An arginine juts from a helix of the target, a thioredoxin family protein from Thermoprotei, and the starting antibody Fv surrounds it with both acidic and greasy side chains. Every structure and binding outcome here comes from computation rather than experiment.

Target: MELMCKPKRLIVVTASYDPLRRKVMRVVNKVASERGLEVEVREEDWVFLVRHGEKDELGGAPIPQVFVECEDGTIRHALTRIPLDERGKPDPQAAERAIASALSG

Starting Fv: VH: QVQLVQSGGGLVKPGGSLRLSCAASGFKFSSSIMSWIRQAPGKGLEWVSDINSNGALTEYADFVKGRLTISRDNVKNSMYLHMNSLRVEDTAVYYCARILGSLDVWGQGTLVTVSA VL: EIVMTQSPGTLSLSPGETATLSCRASQMVELYWFAWYQQRRGQAPRLLIYGASDRYTDTPDRFRGSGSGTDFILTISRLEPEDFAVYYCQYDHDKGMTFGQGTKLEIK

A model of the two together, with the target as the first chain:
Amino acid sequence: MELMCKPKRLIVVTASYDPLRRKVMRVVNKVASERGLEVEVREEDWVFLVRHGEKDELGGAPIPQVFVECEDGTIRHALTRIPLDERGKPDPQAAERAIASALSG
Amino acid sequence: QVQLVQSGGGLVKPGGSLRLSCAASGFKFSSSIMSWIRQAPGKGLEWVSDINSNGALTEYADFVKGRLTISRDNVKNSMYLHMNSLRVEDTAVYYCARILGSLDVWGQGTLVTVSA
Amino acid sequence: EIVMTQSPGTLSLSPGETATLSCRASQMVELYWFAWYQQRRGQAPRLLIYGASDRYTDTPDRFRGSGSGTDFILTISRLEPEDFAVYYCQYDHDKGMTFGQGTKLEIK
């Protein structure tokens, strides 16, 4: 089942006021370029987040979130925000690995 | 041969307008984030603007104040800087660059001189 | 607002020597977004080091980046004539990019 989802693009749900937008976009575009994938940005697409997004402890879907769209239209969650390292600082390499893991299925 | 070739530029009076062009080849332009960086004569590098791969997200340095507009045409594999209301302090060499993690590919630079 | 301050402003050395160039950030920065660029006279800048310590394609191994937090170092061993240029540190932060003012490495 998972091996049948062939990735075609990465989808980023974000907003202009999102302080993480710039960093997440850098990571996403790097992975996409290395893998030959398209990148789609969905500005404030809250409906998409309700349907596909990871929810926090309060039931909200924080931004930014990254998804894999497969050729068959399947949507898989790849990343919520940027993971933090053991010092509580953003870890972009961990974000790259999370997206790469989601691409592998 | 990843390459960015720039054109446009020249001498213009204060208040004038110019359009700078940056033509890409040797990579999938439509998948890349692009940037403009400038360098005043004898000075250091200064970031101007970024544009995401499909053109939907743009960011500008504070000094731009709406006078410079970045755009791209993915059919023509080209990026542009539309410059309006130019001031003497905008005199600089303008570089286009690709962002792949960092600014990994640069154009040759285009001189813009704003002088009465 | 992050300010990147390079020192020294000018460094005068001879071929074969080792250059040590410093860049200080006004606040803690993440290594992943930190880079060094070289600009030879009359040329566009080129990427040397990304992620604070990783050499970009075709960067000679005599170029080494190090540091963390607020203090970063570019070390150039066994200086060649083509290494006499201006060097910029750069950080890509949440509001855009900031470059240091540059260090000019000139032949003594």
């Amino acid at each position: 089942m998972e091996l049948m989802c062939k990735p075609k693009r990465l989808i980023v749900v974000t907003a202009s006021y999102d302080p993480l937008r710039r960093k997440v976009m850098r990571v996403v575009n790097k992975v996409a370029s290395e893998r030959g994938l398209e990148v789609e940005v969905r500005e404030e697409d809250w409906v998409f987040l309700v349907r596909h997004g990871e929810k926090d402890e309060l039931g909200g879907a924080p931004i930014p979130q990254v998804f894999v769209e497969c050729e068959d239209g399947t949507i898989r969650h790849a990343l919520t925000r940027i993971p933090l390292d053991e010092r509580g600082k953003p870890d972009p390499q961990a974000a790259e690995r999370a997206i790469a893991s989601a691409l592998s299925g | 041969q990843v390459q960015l070739v720039q054109s446009g530029g020249g001498l213009v009076k204060p208040g004038g307008s110019l359009r700078l062009s940056c033509a890409a080849s040797g990579f999938k332009f439509s998948s890349s984030i692009m940037s403009w960086i400038r360098q005043a004569p004898g000075k250091g590098l200064e970031w101007v603007s970024d544009i995401n791969s499909n053109g939907a997200l743009t960011e500008y340095a504070d000094f731009v104040k709406g006078r410079l507009t970045i755009s791209r045409d993915n059919v023509k594999n080209s990026m542009y800087l539309h410059m309006n209301s130019l001031r003497v302090e905008d005199t600089a060499v303008y570089y286009c660059a690709r962002i792949l993690g960092s600014l990994d590919v640069w154009g040759q630079g285009t001189l813009v001189t704003v002088s009465a | 607002e992050i300010v990147m301050t390079q020192s020294p402003g000018t460094l005068s050395l001879s071929p074969g020597e080792t250059a040590t160039l410093s860049c200080r950030a006004s606040q803690m920065v993440e290594l992943y977004w930190f880079a060094w660029y070289q600009q030879r006279r009359g040329q566009a800048p080129r990427l040397l080091i990304y992620g604070a310590s990783d050499r970009y394609t075709d960067t000679p191994d005599r170029f080494r980046g190090s540091g963390s937090g607020t203090d970063f170092i570019l070390t150039i061993s066994r200086l060649e004539p083509e290494d006499f240029a201006v060097y910029y540190c750069q950080y890509d932060h949440d509001k855009g990019m900031t470059f240091g003012q540059g260090t000019k490495l000139e032949i003594k």

Binder residues carry HC or LC for heavy or light chain, numbered sequentially along each; residues without a chain label are the target's. The arginine is Arg26. It and Arg22 form salt bridges with HC Asp50 and LC Asp92, while HC Ile99 and LC Trp33 lie against it. Each variant is compared with the baseline, the best design so far.

Against the starting baseline, the HC N52H variant wins on predicted affinity. The asparagine in CDR-H2 only grazes Met25 and Val41, whereas histidine rests against Met25. Its ring probably offers the flexible, nonpolar methionine a broader surface. The mutation is kept.

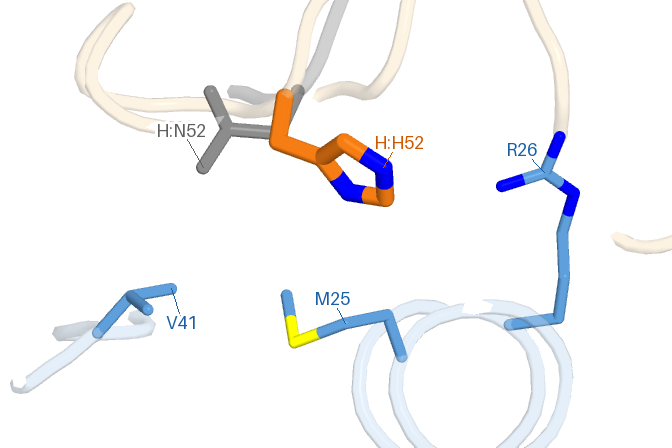
HC N52H near Met25, Arg26 and Val41, with the old side chain gray, the new one orange and target residues blue. Only one of the repeated predictions is pictured each time, with dashes for its possible hydrogen bonds; only those that persist from model to model count as bonds in the text.

HC S31G likely ties with the baseline on binding. The CDR-H1 serine makes a backbone hydrogen bond to Asn29, which glycine merely brushes. That bond seems to matter little here, and the serine stays.

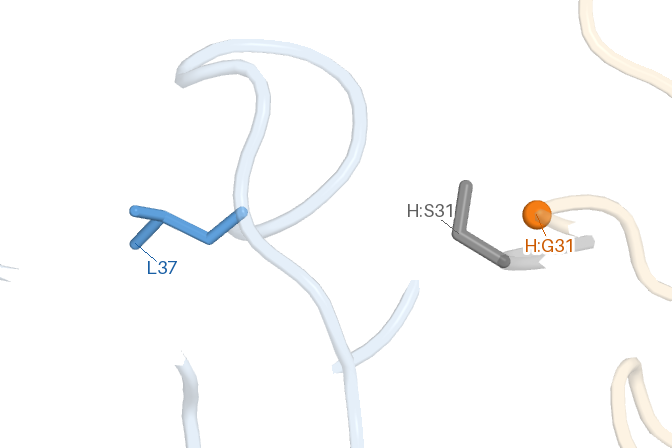
HC S31G with target Leu37.

With HC S32V and HC H52S, the modelled complex weakens. Valine, like the serine it replaces, hardly reaches the target, and HC Ser52 gives up the histidine's hold on Met25. HC Leu57 leaves Met25 too. New contacts from HC Ile33 to Met25 and HC Asn54 to Val41 apparently fail to compensate, and both mutations are dropped.

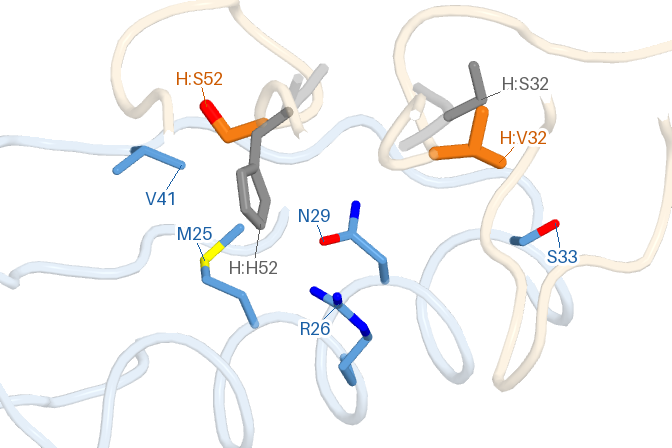
HC S32V and H52S near Met25, Asn29, Ser33 and Val41.

The HC H52L variant is predicted to perform on par with the baseline. Leucine also lies against Met25, suggesting that bulk counts for more than histidine's particular chemistry. Nearby, HC Leu57 shifts off Met25 and HC Glu59 gains a salt bridge to Arg21. Histidine stays.

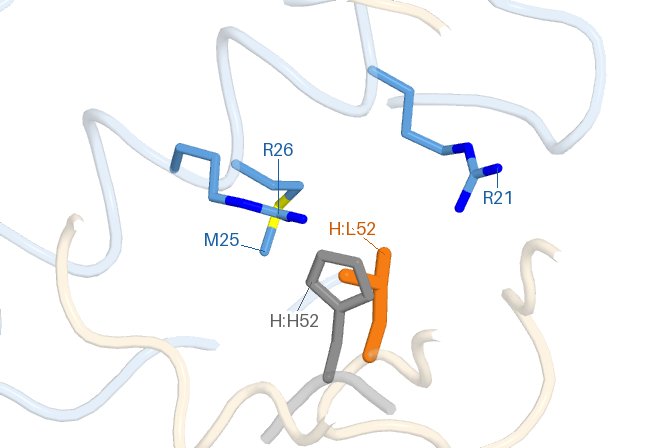
HC H52L near Arg21, Met25 and Arg26.

LC D92T with LC D94L makes predicted binding far weaker, and the variant cannot be placed reliably on the target. In CDR-L3, LC Asp92 bridges Arg22 and Arg26, while LC Asp94 only skims Pro19 and Arg22. Losing the bridging carboxylate is the likelier cause, though neither mutation is tested alone. Both are discarded.

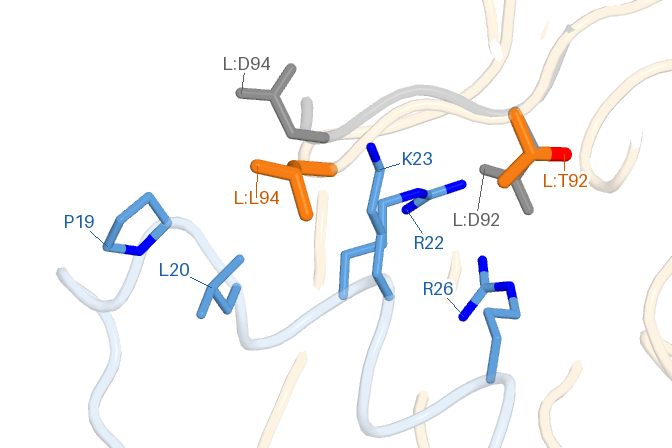
LC D92T and D94L laid onto the baseline pose, near Pro19, Arg22, Lys23 and Arg26.

LC W33F is computed to be favorable. In CDR-L1, phenylalanine meets Lys23, Arg26 and Pro92 just as tryptophan does; a ring suits proline and the hydrocarbon stems of basic residues. The smaller ring may let its neighbors settle, since LC Tyr32 now reaches Val27 and the HC Ile99 backbone bonds to Asn29. This becomes the baseline.

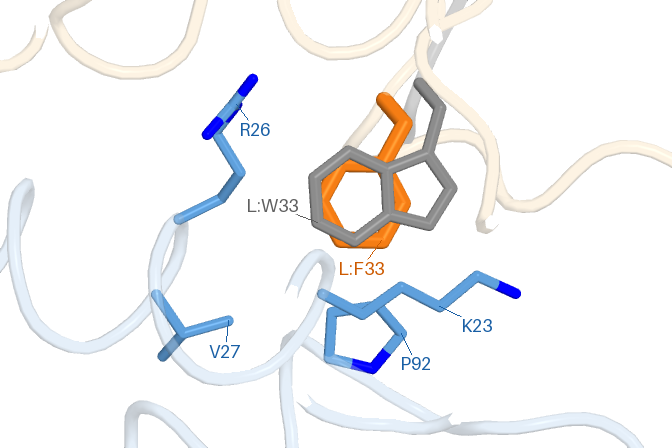
LC W33F among Lys23, Arg26, Val27 and Pro92.

The variant carrying HC L100V and HC G101D wins on predicted affinity. Both old CDR-H3 residues make only glancing contact in the baseline. Valine now sits against Lys30 and Ser33, and aspartate forms a salt bridge with Lys30, although it approaches the like-charged Glu34 and HC Asp50 loses its bridge to Arg26. Closer engagement of Lys30 plausibly explains the gain, and both are kept.

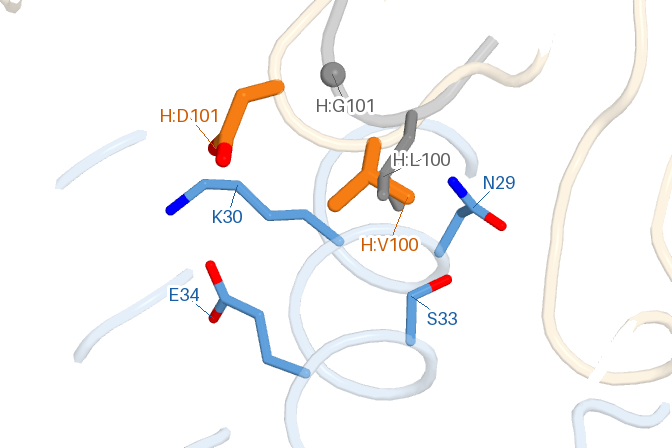
HC L100V and G101D near Asn29, Lys30, Ser33 and Glu34.

LC F33H with LC Y91L likely loses on binding by a wide margin, leaving no trustworthy model of the complex. Histidine puts a smaller, polar ring where phenylalanine meets Lys23, Arg26 and Pro92. LC Tyr91 scarcely reaches Lys23 but may support the surrounding loops. Either mutation could be responsible, and neither is kept.

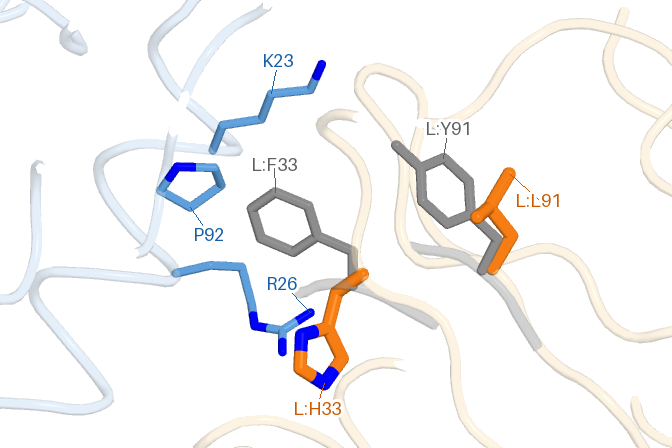
LC F33H and Y91L laid onto the baseline pose, near Lys23, Arg26 and Pro92.

Owing to HC V100K and HC S102Q, the complex is expected to weaken sharply, and its arrangement becomes uncertain. Lysine replaces a valine that lies against Lys30 and Ser33, so repulsion from Lys30 is plausible. Glutamine also adds bulk where serine just grazes Arg26. The baseline stands.

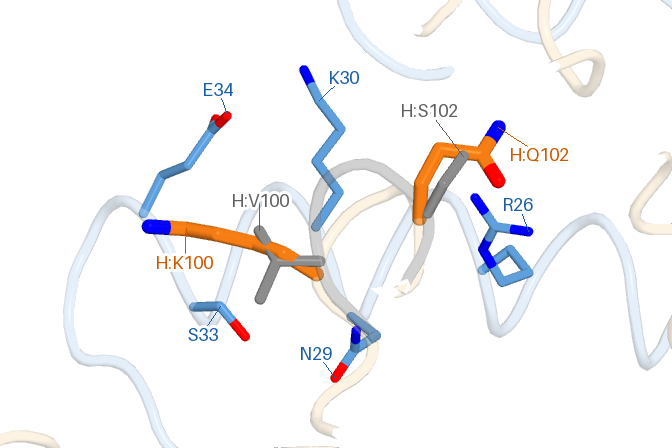
HC V100K and S102Q laid onto the baseline pose, near Arg26, Lys30, Ser33 and Glu34.

The variant with HC N54S and LC D94N performs better than the baseline in the model. HC Ser54, like the asparagine before it, stays at the fringe of Val39 and Val41. LC Asn94 leans against Lys23 and hydrogen-bonds to it, where aspartate made only slight contact. In CDR-H1, HC Lys28 gains a salt bridge and HC Ser30 a hydrogen bond to Glu38. The credit cannot be divided, and both mutations carry forward.

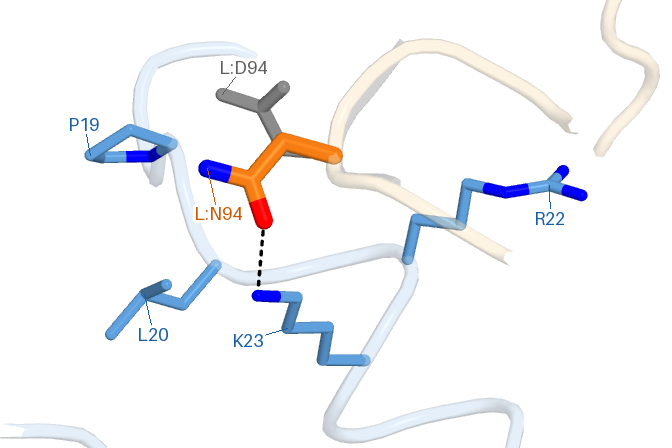
LC D94N near Pro19, Leu20, Arg22 and Lys23.

HC H52S, this time alone, makes predicted binding much weaker, with no dependable placement on the target. Serine is probably too short to cover Met25 as histidine and leucine do, which also fits the earlier loss alongside HC S32V. Histidine remains.

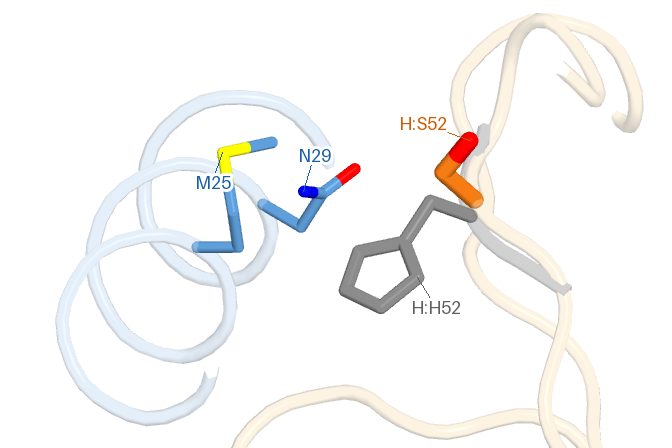
HC H52S laid onto the baseline pose, near Met25 and Asn29.

HC S53P is unfavorable in the prediction. The CDR-H2 serine hydrogen-bonds to Asn29; proline has no donor and touches Val39 instead. HC Lys28 and HC Ser30 also lose Glu38, perhaps because the rigid ring shifts the loops. The mutation is dropped.

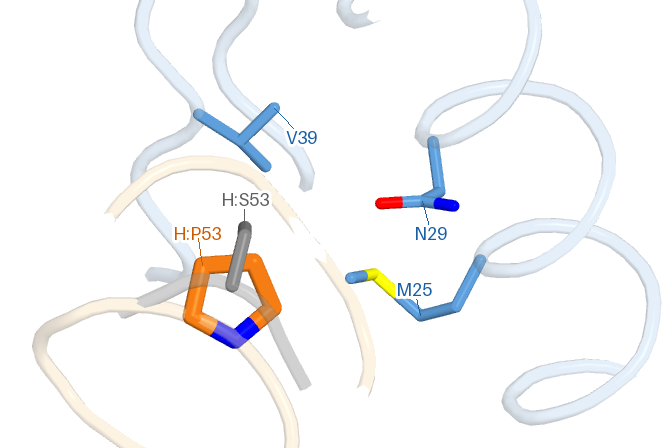
HC S53P near Met25, Asn29 and Val39.

The variant with HC K28R and LC F33Y loses heavily on predicted affinity. Arginine stays against Gly36 but trades the Glu38 salt bridge for a hydrogen bond to the Leu37 backbone, and neighboring CDR-H1 serines lose their bonds to Glu38 and Ser33. Tyrosine keeps Lys23 but lets go of Arg26 and Pro92, perhaps because its hydroxyl fits poorly. Either could explain the loss, and neither is kept.

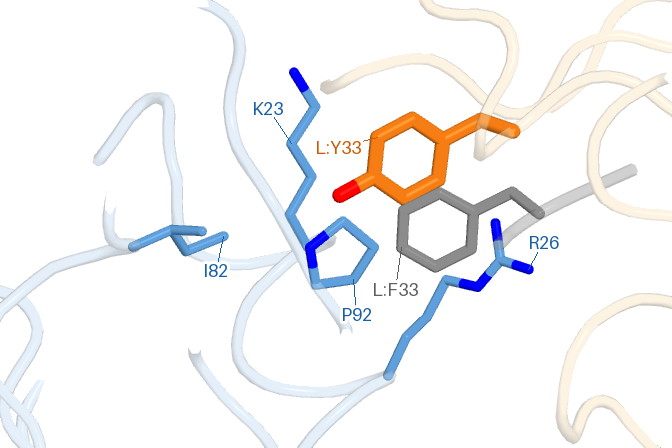
LC F33Y near Lys23, Arg26, Ile82 and Pro92.

LC G96L likely loses on binding. The CDR-L3 glycine makes a backbone hydrogen bond to Arg22, which leucine hardly contacts, and LC Asn94 loses its bond to Lys23. The loop may need glycine's small size or backbone freedom, and glycine stays.

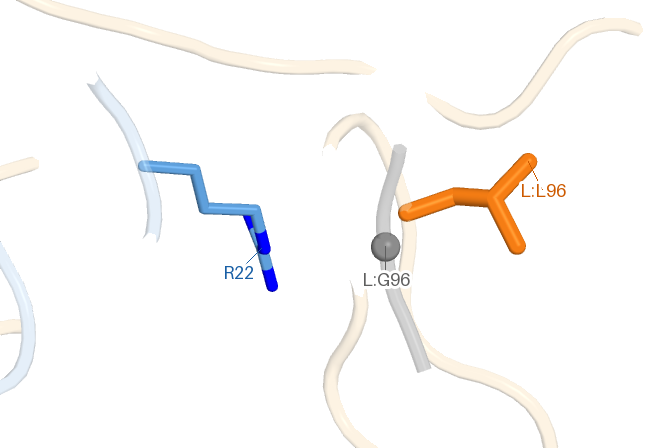
LC G96L beside Arg22.

With HC S53Q and HC D101S, the modelled complex strengthens. Glutamine keeps the hydrogen bond to Asn29 and also reaches Val39, combining what serine and proline each offer. HC Ser101 gives up the salt bridge but still lies against Lys30, with no negative charge beside Glu34. CDR-H1 gains contacts with Gly36 and Asn29. Either mutation may drive the improvement, and the pair becomes the baseline.

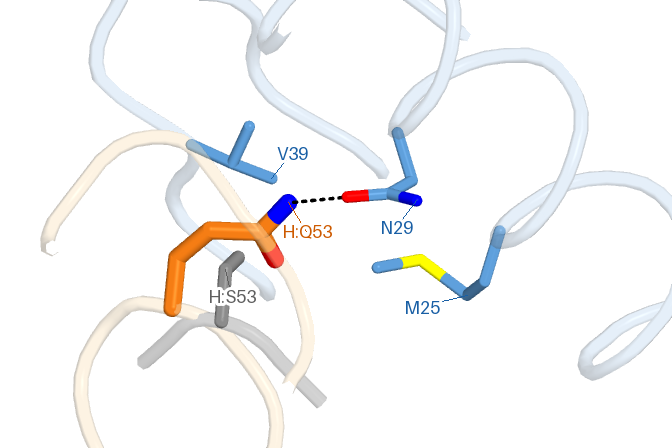
HC S53Q near Met25, Asn29 and Val39.

The variant with HC S101T and LC G96F is predicted to perform far worse than the baseline. Threonine meets Lys30 as serine does, and phenylalanine, like glycine in this baseline, only brushes Arg22. These contacts do not explain the loss, although CDR-H1 loses hydrogen bonds to Gly36 and Glu38. The earlier leucine result casts suspicion on replacing the glycine. Both are dropped.

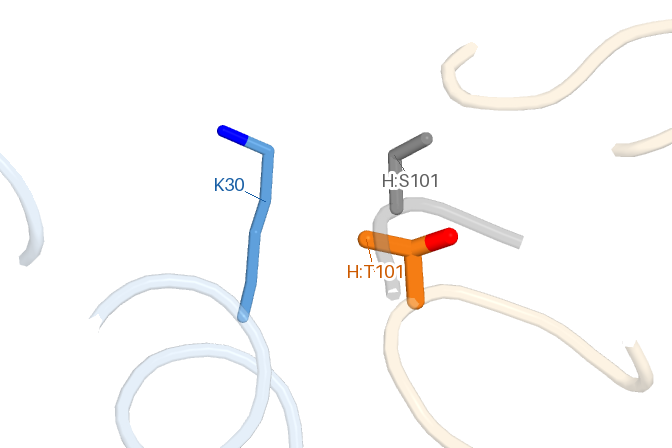
HC S101T beside Lys30.

HC S32T with LC N94D leaves predicted binding about the same. Threonine keeps serine's hydrogen bond to Ser33 and fits more closely against it, but CDR-H1 bonds to Glu38 and the HC Val100 contact with Lys30 disappear. LC Asn94 no longer bonds to Lys23 in this baseline, and both it and aspartate only skim Pro19 and Arg22. The baseline is unchanged.

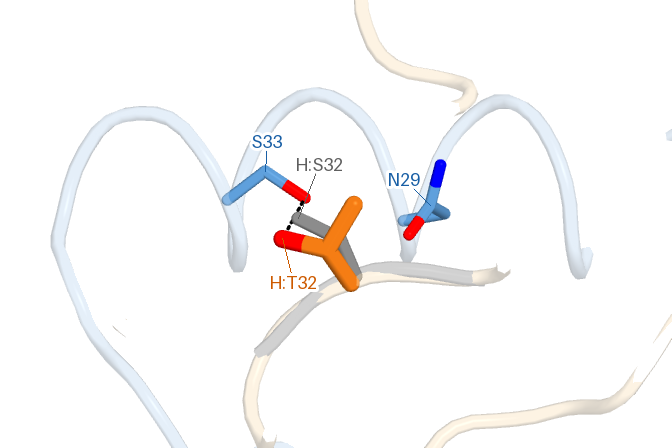
HC S32T near Asn29 and Ser33.

The best design overall carries HC N52H, S53Q, N54S, L100V and G101S with LC W33F and D94N. It is predicted to bind far better than the start, through a confidently modelled interface.

Final Fv: VH: QVQLVQSGGGLVKPGGSLRLSCAASGFKFSSSIMSWIRQAPGKGLEWVSDIHQSGALTEYADFVKGRLTISRDNVKNSMYLHMNSLRVEDTAVYYCARIVSSLDVWGQGTLVTVSA VL: EIVMTQSPGTLSLSPGETATLSCRASQMVELYFFAWYQQRRGQAPRLLIYGASDRYTDTPDRFRGSGSGTDFILTISRLEPEDFAVYYCQYDHNKGMTFGQGTKLEIK

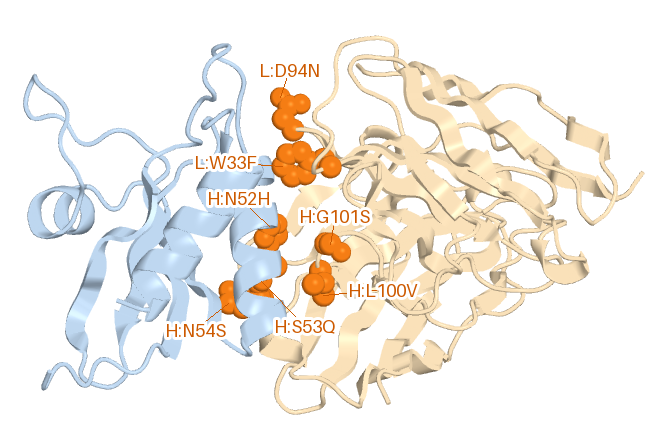
The final complex, with the target pale blue, the binder pale orange and side chains that differ from the start as orange spheres.

The predictions favor a binder that answers the basic helix with acids: HC Asp50 and LC Asp92 for Arg22 and Arg26, HC Glu59 for Arg22, and LC Glu30 for Lys23. Around these they favor close nonpolar contact, with phenylalanine at LC 33 against Lys23, Arg26 and Pro92, and histidine or leucine at HC 52 over Met25. The best design also has a hydrogen-bonding side chain at HC 53 for Asn29, compact neutral residues at HC 100 and 101 beside Lys30, and HC Lys28 and HC Ser30 reaching Glu38.

The clearest things to avoid are serine at HC 52, proline at HC 53 and bulk at LC 96. Removing the LC 92 acid, putting a polar ring at LC 33 and placing a positive charge at HC 100 also look unfavorable, though each appears only alongside another mutation.